The binder covers one helix of the target, the molybdopterin synthase sulfur carrier subunit from an Acidobacteriota bacterium, together with the strand and loop before it and the stretch that follows. This surface mixes small hydrophobic side chains with glutamates and arginines. The binder is an antibody Fv.

Target sequence: MKVTMRYFARVAELTGCQDQQLELAPGTTAGQALAEVARRHPALGATGFSPLLAVNREHAAASRVLADGDEVAIFPPVSGG

Starting design: VH: QVQLVQSGAEVKKPGSSVKVSCKASGGSISKYIISWVRQAPGQGLEWMGWIYPKFGVTNYAQKFQGRVIITADESSNTAYMELNSLKSEDTAVYYCAKEYTEVDYGSRPKYYTFFDIWGQGTMVTVSS VL: DIVLTQTPLSLPVSLGDQASISCRSSQSLLNSDGETNLHWYLQKPGQSPKLLIYKVSSRASGVPDRFSGSGSGTDFTLKISRVEAEDLGVYFCSQYKFNQPPTFGAGTKLELK

Co-folded model of the target and the binder:
């Protein structure tokens, strides 16, 4: 399945892009997608903050199972960073 | 240099559980994705699952879903794999392994993931 | 899951022989971004696996140039130009195609005749 990653604020700086298409195995969760982003962008794994997740513009737990065509946002906590 | 040291060999009865430890040194375990891979005697390697402790995320192979629990404890710098409802077919050497992702830069970055550091293995024997 | 089929399963050699090991994947390992996550590990007797070749043809640190990897799509080969005693053991190909379960071939035991 394919999902669209959206990166905001400090996360976009650490990834070097605003968005990215990922091809994921069926049944992949939002947290597992975050793990793949961190594999690709090690600076994200080295941060002092825990990123927040949204799926289709709604806050999501890491356990949220993704579907084909979902939009997954990764952004920092609200500290305005 | 990161090193992974595993707990000692275990002998178990069918129906019981085993919990194997994997202690990291030379780096914080929370920064790495740690996989568990087993090898039955005289056979190949079978991936069981991984944990990314920093984000509290796991992924289990479908074959082991419901029987395997992978955890990590940052204070002891140790990952754990617990396998429940043991059968004789579960007799194997169990390895923990650290992932590494290499990035090849160019007009489009490319990503390659493999296991760069392995623990020494833990033999688990399941017999009646 | 992606099945990797290795041939041969046992490869008897004399020291100094050339050796060739095949790994065939049940589906293409080339993803849409042009990445091929096909790697080789060597497990010497009594040891854990060690990375030998990654991304088809790149030698891991400290691996001698007598080892070479090649292939694309579904067909891959590991070659040893002149087998030495330290090369004996079991060779595994492995795939970690993007965000799928990693899988391994059954192994090829390189052993003396």
């Amino acid at each position: 399945m394919k999902v669209t990653m959206r990166y905001f604020a400090r996360v976009a700086e650490l990834t070097g892009c605003q968005d990215q298409q990922l091809e994921l195995a069926p049944g992949t969760t939002a947290g597992q997608a975050l793990a793949e982003v961190a594999r690709r962008h090690p600076a994200l794994g080295a941060t002092g903050f825990s990123p927040l997740l949204a799926v289709n513009r709604e806050h999501a737990a890491a356990s949220r199972v993704l579907a084909d065509g979902d939009e997954v946002a990764i952004f920092p906590p609200v500290s305005g960073g | 240099q990161v090193q992974l040291v595993q707990s000692g060999a275990e002998v178990k009865k069918p129906g019981s559980s085993v919990k194997v430890s994997c202690k990291a040194s030379g780096g914080s375990i929370s920064k790495y994705i740690i996989s568990w891979v087993r090898q039955a005697p005289g056979q190949g390697l079978e991936w069981m699952g991984w944990i990314y402790p920093k984000f509290g995320v796991t992924n289990y192979a479908q074959k082991f879903q419901g029987r395997v629990i992978i955890t990590a404890d940052e204070s002891s710098n140790t990952a754990y794999m617990e396998l429940n409802s043991l059968k004789s077919e579960d007799t194997a050497v169990y390895y923990c392994a650290k992932e590494y992702t290499e990035v090849d830069y160019g007009s489009r970055p490319k990503y390659y993931t493999f296991f760069d550091i392995w623990g020494q293995g833990t033999m688990v024997t399941v017999s009646s | 899951d992606i099945v990797l089929t290795q041939t041969p399963l046992s490869l008897p050699v004399s020291l100094g022989d050339q050796a060739s090991i095949s790994c065939r994947s049940s589906q293409s390992l080339l993803n849409s971004d042009g990445e091929t996550n096909l790697h080789w590990y060597l497990q010497k007797p009594g040891q854990s696996p060690k990375l030998l070749i990654y991304k088809v043809s790149s030698r891991a640190s400290g691996v001698p140039d007598r080892f070479s990897g090649s292939g694309s799509g579904t067909d891959f080969t590991l070659k040893i130009s002149r087998v030495e005693a330290e090369d004996l053991g079991v060779y595994f190909c492995s795939q970690y195609k993007f965000n799928q379960p990693p899988t391994f071939g059954a192994g090829t035991k390189l052993e003396l005749k």

All structures and effects on binding described here are computed predictions, not laboratory measurements. Numbering is sequential along each chain and follows no antibody scheme. Binder residues are marked heavy or light, and unmarked residues belong to the target. Each mutant is built on and compared with the working design, the best one so far.

## Light Asp33→Glu/Phe98→Leu

Light Asp33, in CDR-L1, has no steady target contact, while light Phe98, in CDR-L3, lies against Glu23, Glu36 and Arg40. Consider light Asp33→Glu/Phe98→Leu, which is predicted to improve binding. Both mutations enter the working design.

Light Glu33 makes no steady contact either, and the leucine touches only Glu36. The contacts do not explain the gain, and neither mutation can be credited alone.

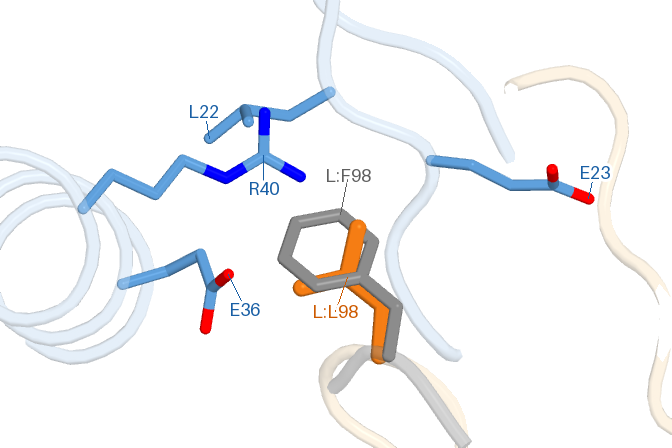
Light Phe98→Leu, with the old side chain in gray, the new one in orange, and target Leu22, Glu23, Glu36 and Arg40 in blue. In every panel, a dashed line is a polar contact in that particular model; a bond that most other predictions lack is treated as absent in the text.

## Heavy Glu99→Met

Heavy Glu99, in CDR-H3, forms a salt bridge with Arg39 on the target helix. With heavy Glu99→Met, predicted affinity falls far below that of the working design, so the glutamate stays.

The mutant cannot be placed reliably on the target. Methionine has similar reach but no charge, which suggests that pairing with Arg39 anchors the complex.

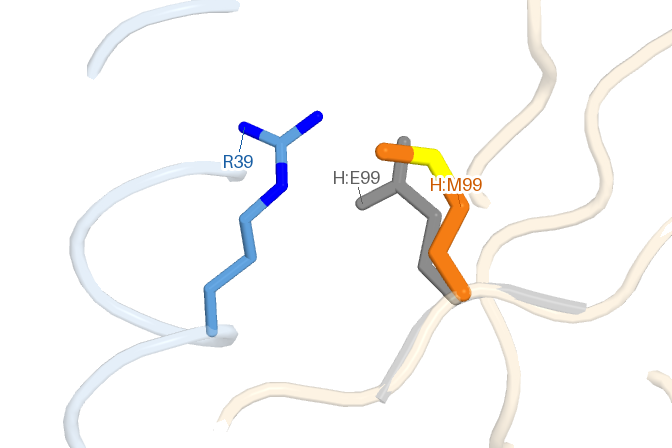
Heavy Glu99→Met beside Arg39, with the mutant laid onto the earlier design's pose.

## Light Leu98→Tyr

Light Leu98→Tyr puts an aromatic ring back where the leucine touches only Glu36. The prediction is a better binder, and this mutant becomes the working design.

The tyrosine rests against Glu23, Leu24 and Arg40, hydrogen-bonds to Arg40, and makes a backbone-to-backbone hydrogen bond with Ala25. Nearby, light Tyr96 gains a hydrogen bond to Glu36 and packing against Arg39, while light Asn99 trades contact with Leu24 for a hydrogen bond to Thr28. A ring with a polar tip probably suits this partly charged patch and helps seat the loop.

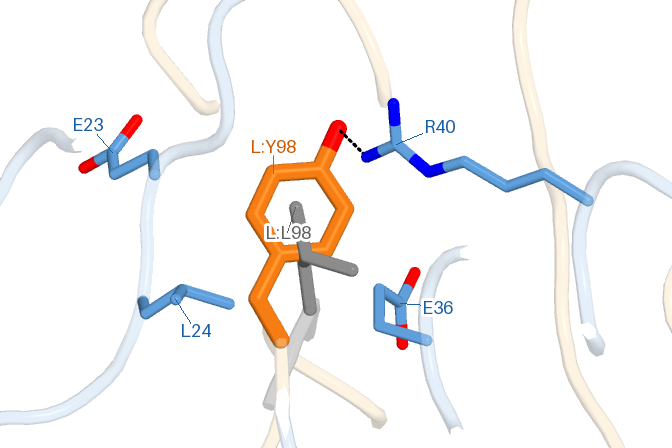
Light Leu98→Tyr with Glu23, Leu24, Glu36 and Arg40.

## Light Tyr96→Phe

Light Tyr96, in CDR-L3, hydrogen-bonds to Glu36 and Arg39 and also leans on the arginine. Once light Tyr96→Phe is made, binding is expected to decrease, and the mutation is dropped.

The phenylalanine holds no steady contact, and light Asn99 switches its hydrogen bond from Thr28 to Glu36. Since only a hydroxyl is removed, its bonds probably hold the ring against the helix.

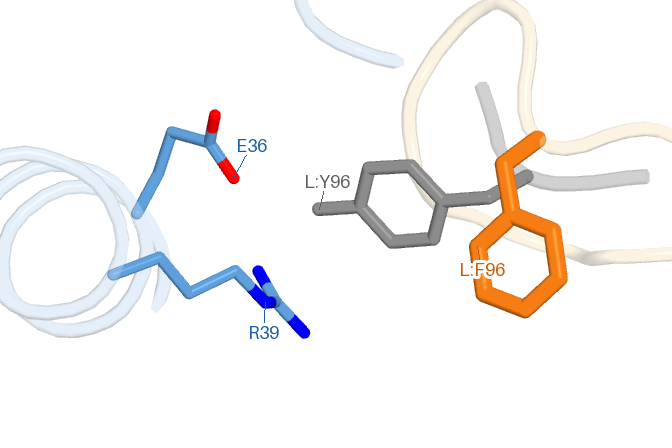
Light Tyr96→Phe with Glu36 and Arg39.

## Light Asn31→Thr

Light Asn31, in CDR-L1, only grazes Glu23. Consider light Asn31→Thr, which is predicted to leave binding about the same. The working design keeps the asparagine.

The threonine has no steady contact, although light Tyr98 picks up a hydrogen bond to Glu23. This edge position appears to contribute little.

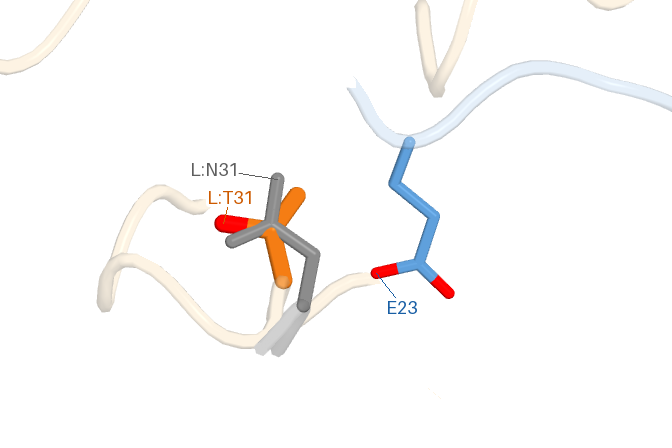
Light Asn31→Thr with Glu23.

## Heavy Ile33→Glu

Heavy Ile33→Glu puts an acid in CDR-H1, where the isoleucine lies against Arg39. Modelled affinity is greatly diminished, and the isoleucine stays.

No dependable pose emerges. An acid near an arginine may look attractive, but Arg39 already pairs with heavy Glu99. The mutation probably removes nonpolar support for the arginine and crowds two negative charges together.

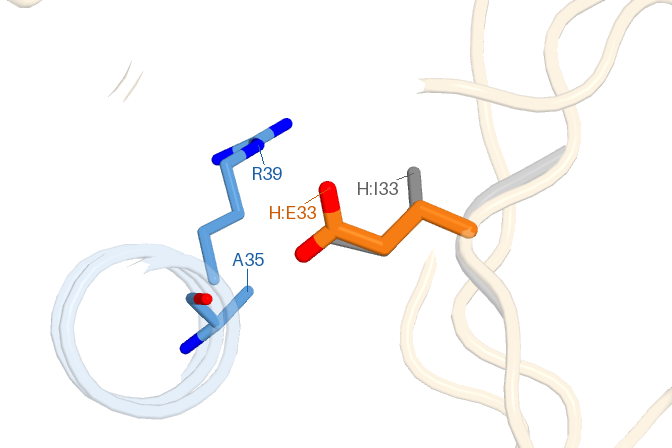
Heavy Ile33→Glu with Ala35 and Arg39, the mutant overlaid on the earlier design's pose.

## Light Tyr96→Phe/Lys97→Tyr

Light Tyr96→Phe/Lys97→Tyr changes both the tyrosine bonded to Glu36 and Arg39 and its CDR-L3 neighbor, which has no steady contact. The computed result is a worse binder, and neither mutation is kept.

Light Phe96 only brushes Arg39, and light Tyr97 finds no lasting partner. The added tyrosine apparently cannot make up for the hydroxyl lost next door.

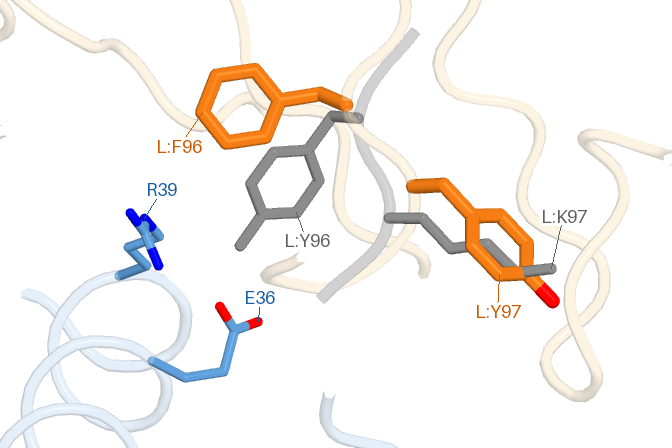
Light Tyr96→Phe/Lys97→Tyr with Glu36 and Arg39.

## Heavy Tyr52→Phe

Heavy Tyr52, in CDR-H2, covers Ala35 and Ala38 on the helix. With heavy Tyr52→Phe in place, binding is expected to stay level, and the working design is unchanged.

Phenylalanine covers the same alanines. On this small nonpolar patch the ring seems to do the work, with little need for a hydroxyl.

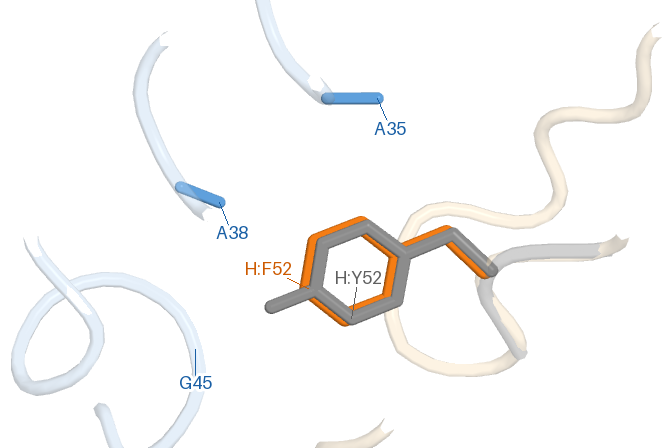
Heavy Tyr52→Phe with Ala35, Ala38 and Gly45.

## Light Tyr96→Phe/Asn99→Ser

In CDR-L3, light Tyr96 hydrogen-bonds to Glu36 and Arg39, and light Asn99 to Thr28 and Gln32. Consider light Tyr96→Phe/Asn99→Ser, which is predicted to weaken binding and is not carried forward.

The phenylalanine still lies against Arg39 and the serine skims Glu23, Leu24 and Ala25, but both positions lose their hydrogen bonds. Light Tyr96→Phe is unfavorable alone, so the serine's share is unclear.

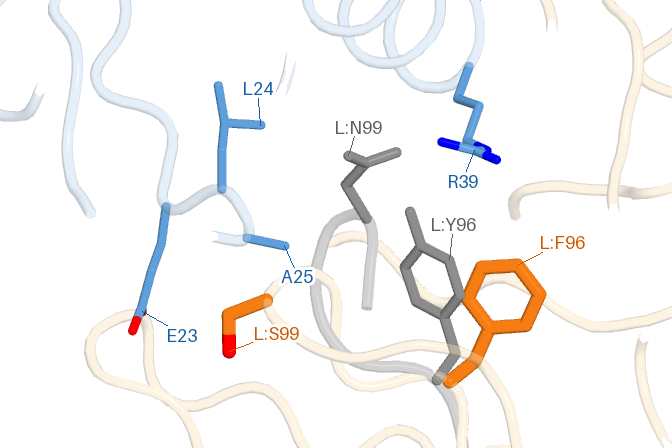
Light Tyr96→Phe/Asn99→Ser with Glu23, Leu24, Ala25 and Arg39, the old binder laid onto the new pose.

## Heavy Trp50→Tyr/Tyr111→Val

Heavy Trp50, in CDR-H2, spans Gln32, Ala35 and Arg39, while heavy Tyr111, in CDR-H3, meets Arg40. After heavy Trp50→Tyr/Tyr111→Val, predicted affinity is about retained. The pair is not adopted.

Heavy Tyr50 touches the tryptophan's partners only faintly, and the valine still reaches Arg40. Heavy Pro109 and light Glu33 also settle against Arg40, which may offset the smaller side chains.

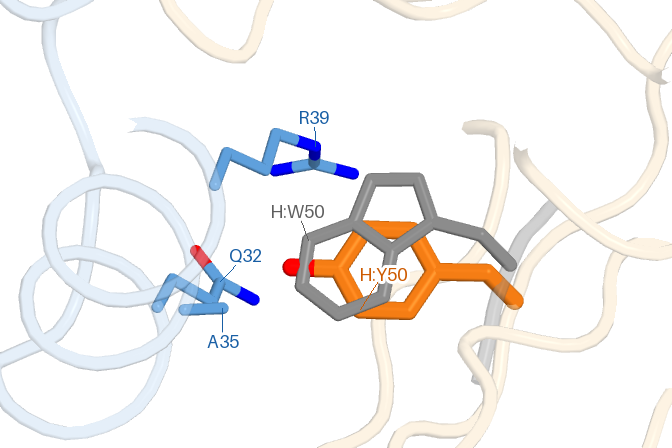
Heavy Trp50→Tyr with Gln32, Ala35 and Arg39.

## Light Tyr96→Glu

Light Tyr96→Glu places an acid where the tyrosine bonds to both Glu36 and Arg39. The prediction is a far worse binder, so the tyrosine stays.

The glutamate does form a salt bridge with Arg39, but the pose shifts, and heavy Trp50 and heavy Asn59 lose their packing against Gln32. A carboxylate lacks the ring and cannot donate a hydrogen bond to Glu36, which it may instead repel.

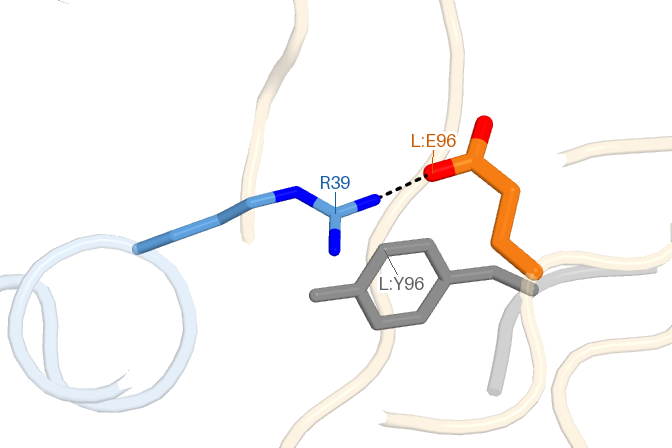
Light Tyr96→Glu with Arg39, the old binder overlaid on the new pose.

## Heavy Phe55→Ser/light Tyr96→Arg

Heavy Phe55, in CDR-H2, sits on Leu34 and Pro51, and light Tyr96 engages Glu36 and Arg39. Once heavy Phe55→Ser/light Tyr96→Arg is introduced, binding is expected to drop sharply. Both mutations are discarded.

The binder takes a different pose, with heavy Ser55 against Thr47 and light Arg96 paired with Glu13 but close to the like-charged Arg10. Losing an aromatic contact in each chain probably undoes the original fit, though the two effects cannot be separated.

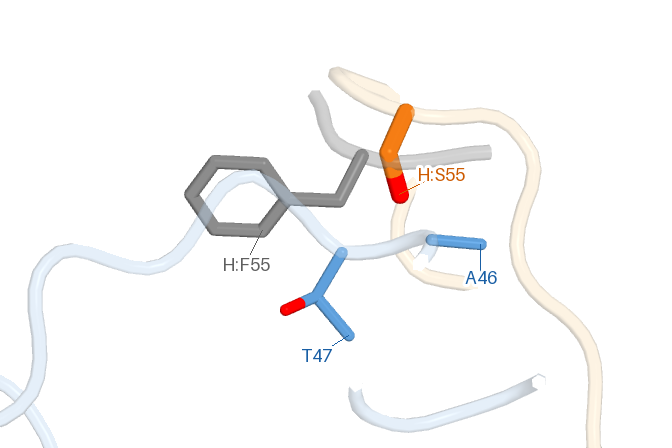
Heavy Phe55→Ser with Ala46 and Thr47, the old binder laid onto the new pose.

## Heavy Val103→Ile

Heavy Val103, in CDR-H3, makes only glancing contact with Arg40. Consider heavy Val103→Ile, which leaves predicted binding about where it is and is not kept.

Isoleucine just reaches Arg40 and Pro42. The extra carbon probably buries too little surface to matter.

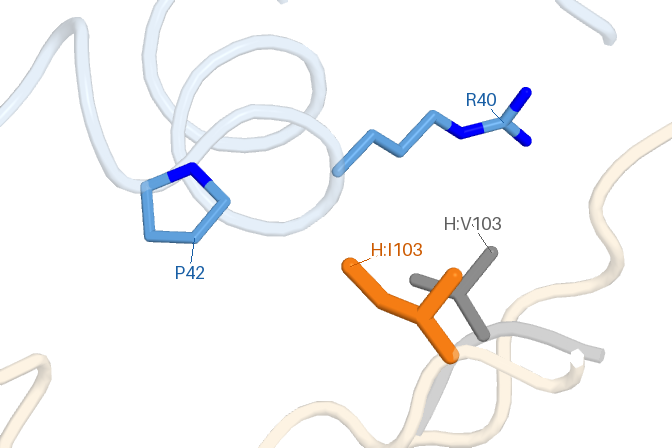
Heavy Val103→Ile with Arg40 and Pro42.

## Light Ser32→Tyr

Light Ser32, in CDR-L1, hydrogen-bonds to Glu23 on the target strand. With light Ser32→Tyr, computed affinity is diminished, and the serine stays.

The tyrosine bonds to Glu23 through its backbone. Light Tyr96 loses its bond to Glu36 and its packing against Arg39, and light Asn99 loses its bond to Thr28. The added bulk seems to unseat CDR-L3.

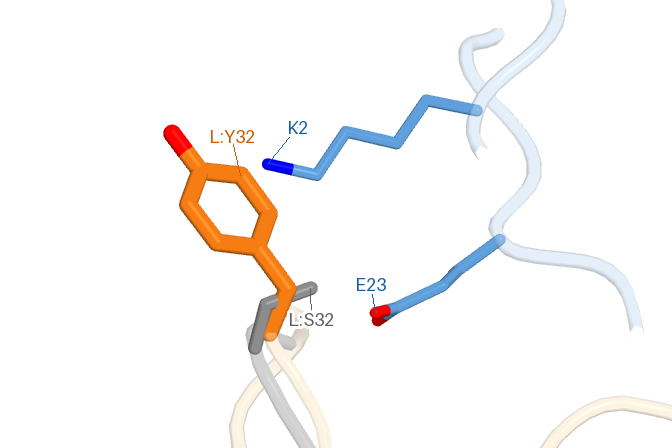
Light Ser32→Tyr with Lys2 and Glu23.

## Heavy Val103→Gly

Heavy Val103→Gly removes the side chain that grazes Arg40. It is modelled as a roughly neutral change and is not adopted.

Glycine only skims Pro42. Heavy Pro109 gains contact with His41 and heavy Tyr111 with Arg39, while heavy Trp50 and heavy Thr101 come away from Arg39. Hydrophobic bulk appears unnecessary at this position.

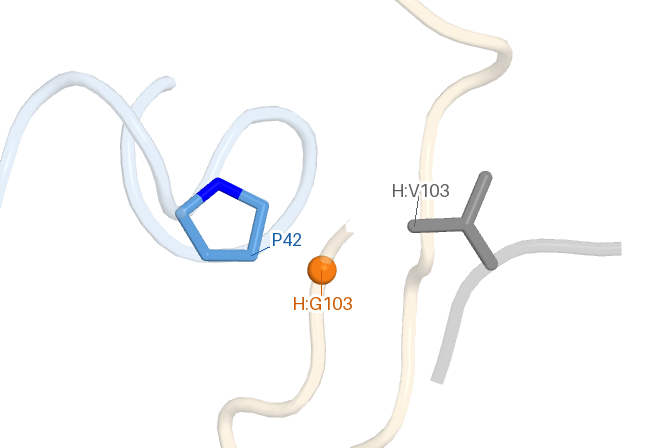
Heavy Val103→Gly with Pro42, the old binder overlaid on the new pose.

## Heavy Val103→Asp

Heavy Val103→Asp brings a negative charge to the same position at the fringe of Arg40. With this mutation, binding is expected to increase, and the aspartate joins the working design.

The aspartate has no steady target contact, so direct contacts do not explain the gain. Heavy Tyr111 gains a hydrogen bond to Glu36, while the other contact changes also occur in neutral mutants. Since neither isoleucine nor glycine helps, the charge may be what matters, through longer-range attraction to Arg39 and Arg40 or an effect on loop shape.

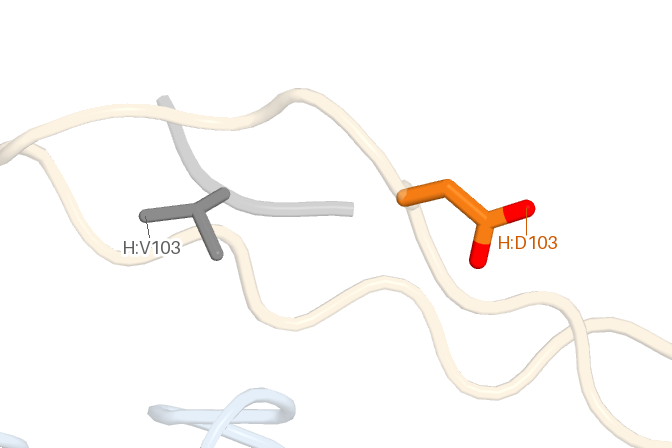
Heavy Val103→Asp, with the old binder laid onto the new pose and no target residue close enough to draw.

## Heavy Phe55→Leu/Thr113→Trp

Heavy Phe55 now nestles among Leu34, Ala38, Leu44 and Pro51, while heavy Thr113, in CDR-H3, has no steady contact. Consider heavy Phe55→Leu/Thr113→Trp, which is predicted to worsen binding greatly. Neither mutation is kept.

The mutant has no reliable placement. Leucine may fill the hydrophobic patch poorly, tryptophan may distort CDR-H3, or both may contribute.

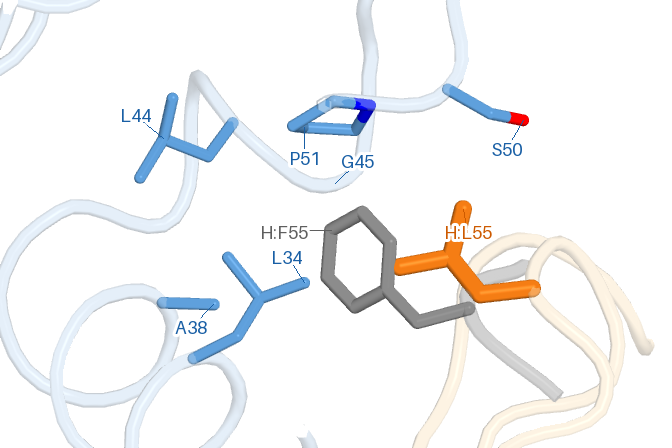
Heavy Phe55→Leu with Leu34, Ala38, Leu44, Gly45, Ser50 and Pro51, the mutant laid onto the earlier design's pose.

## Light Ser32→Gly

In the current working design, light Ser32 only brushes Glu23. With light Ser32→Gly, predicted affinity is about retained, and the serine stays.

Glycine brushes Glu23 as well. Taken with the tyrosine mutant, this suggests that small size matters more here than the hydroxyl.

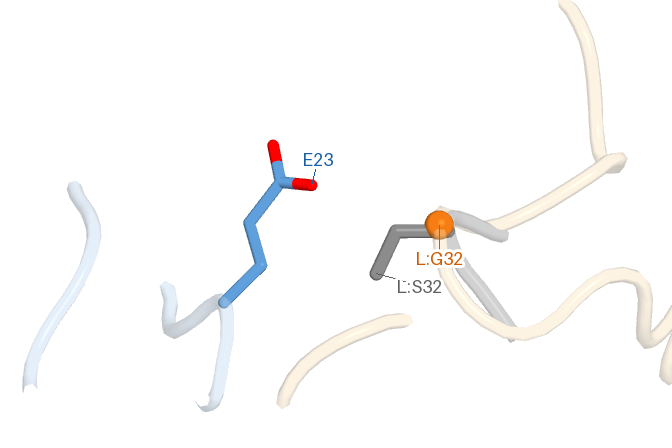
Light Ser32→Gly with Glu23.

## The final design and what the target favors

The best design carries heavy Val103→Asp and light Asp33→Glu/Phe98→Tyr. It is predicted to bind far better than the starting design, and its interface is modelled with confidence.

Final design: VH: QVQLVQSGAEVKKPGSSVKVSCKASGGSISKYIISWVRQAPGQGLEWMGWIYPKFGVTNYAQKFQGRVIITADESSNTAYMELNSLKSEDTAVYYCAKEYTEDDYGSRPKYYTFFDIWGQGTMVTVSS VL: DIVLTQTPLSLPVSLGDQASISCRSSQSLLNSEGETNLHWYLQKPGQSPKLLIYKVSSRASGVPDRFSGSGSGTDFTLKISRVEAEDLGVYFCSQYKYNQPPTFGAGTKLELK

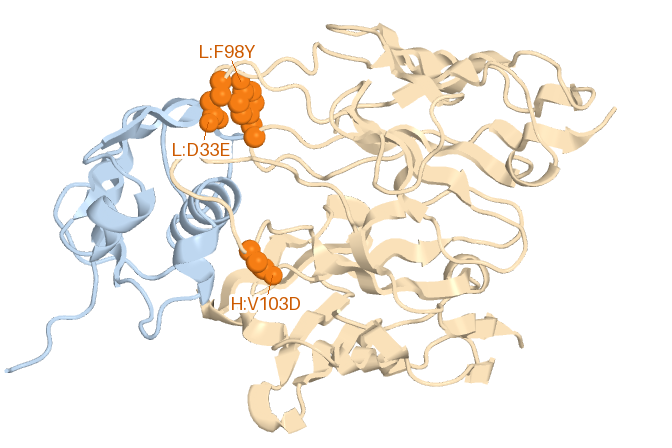
The whole final complex, with the target in pale blue, the binder in pale orange, and side chains that differ from the start as orange spheres.

The predictions favor a binder organized around Arg39 and Glu36. That means an acid at heavy 99 to pair with the arginine, a nonpolar side chain at heavy 33 to lie against it, and a tyrosine at light 96 to hydrogen-bond to both residues.

On one side, they favor tyrosine at light 98 against Glu23 and Leu24, with light Asn99 bonding to Thr28 and Gln32. On the other, either tyrosine or phenylalanine at heavy 52 covers Ala35 and Ala38. Heavy Phe55 fills the neighboring hydrophobic patch and seems worth keeping, though it is only ever changed alongside another residue. At the rim, aspartate is favored at heavy 103. Light Glu33 forms a salt bridge with Arg40 in the final model, but its own contribution is not isolated.

The predictions argue against removing the charge at heavy 99 or the hydroxyl at light 96, adding bulk at light 32, and placing further acids directly against Arg39 at heavy 33 or light 96.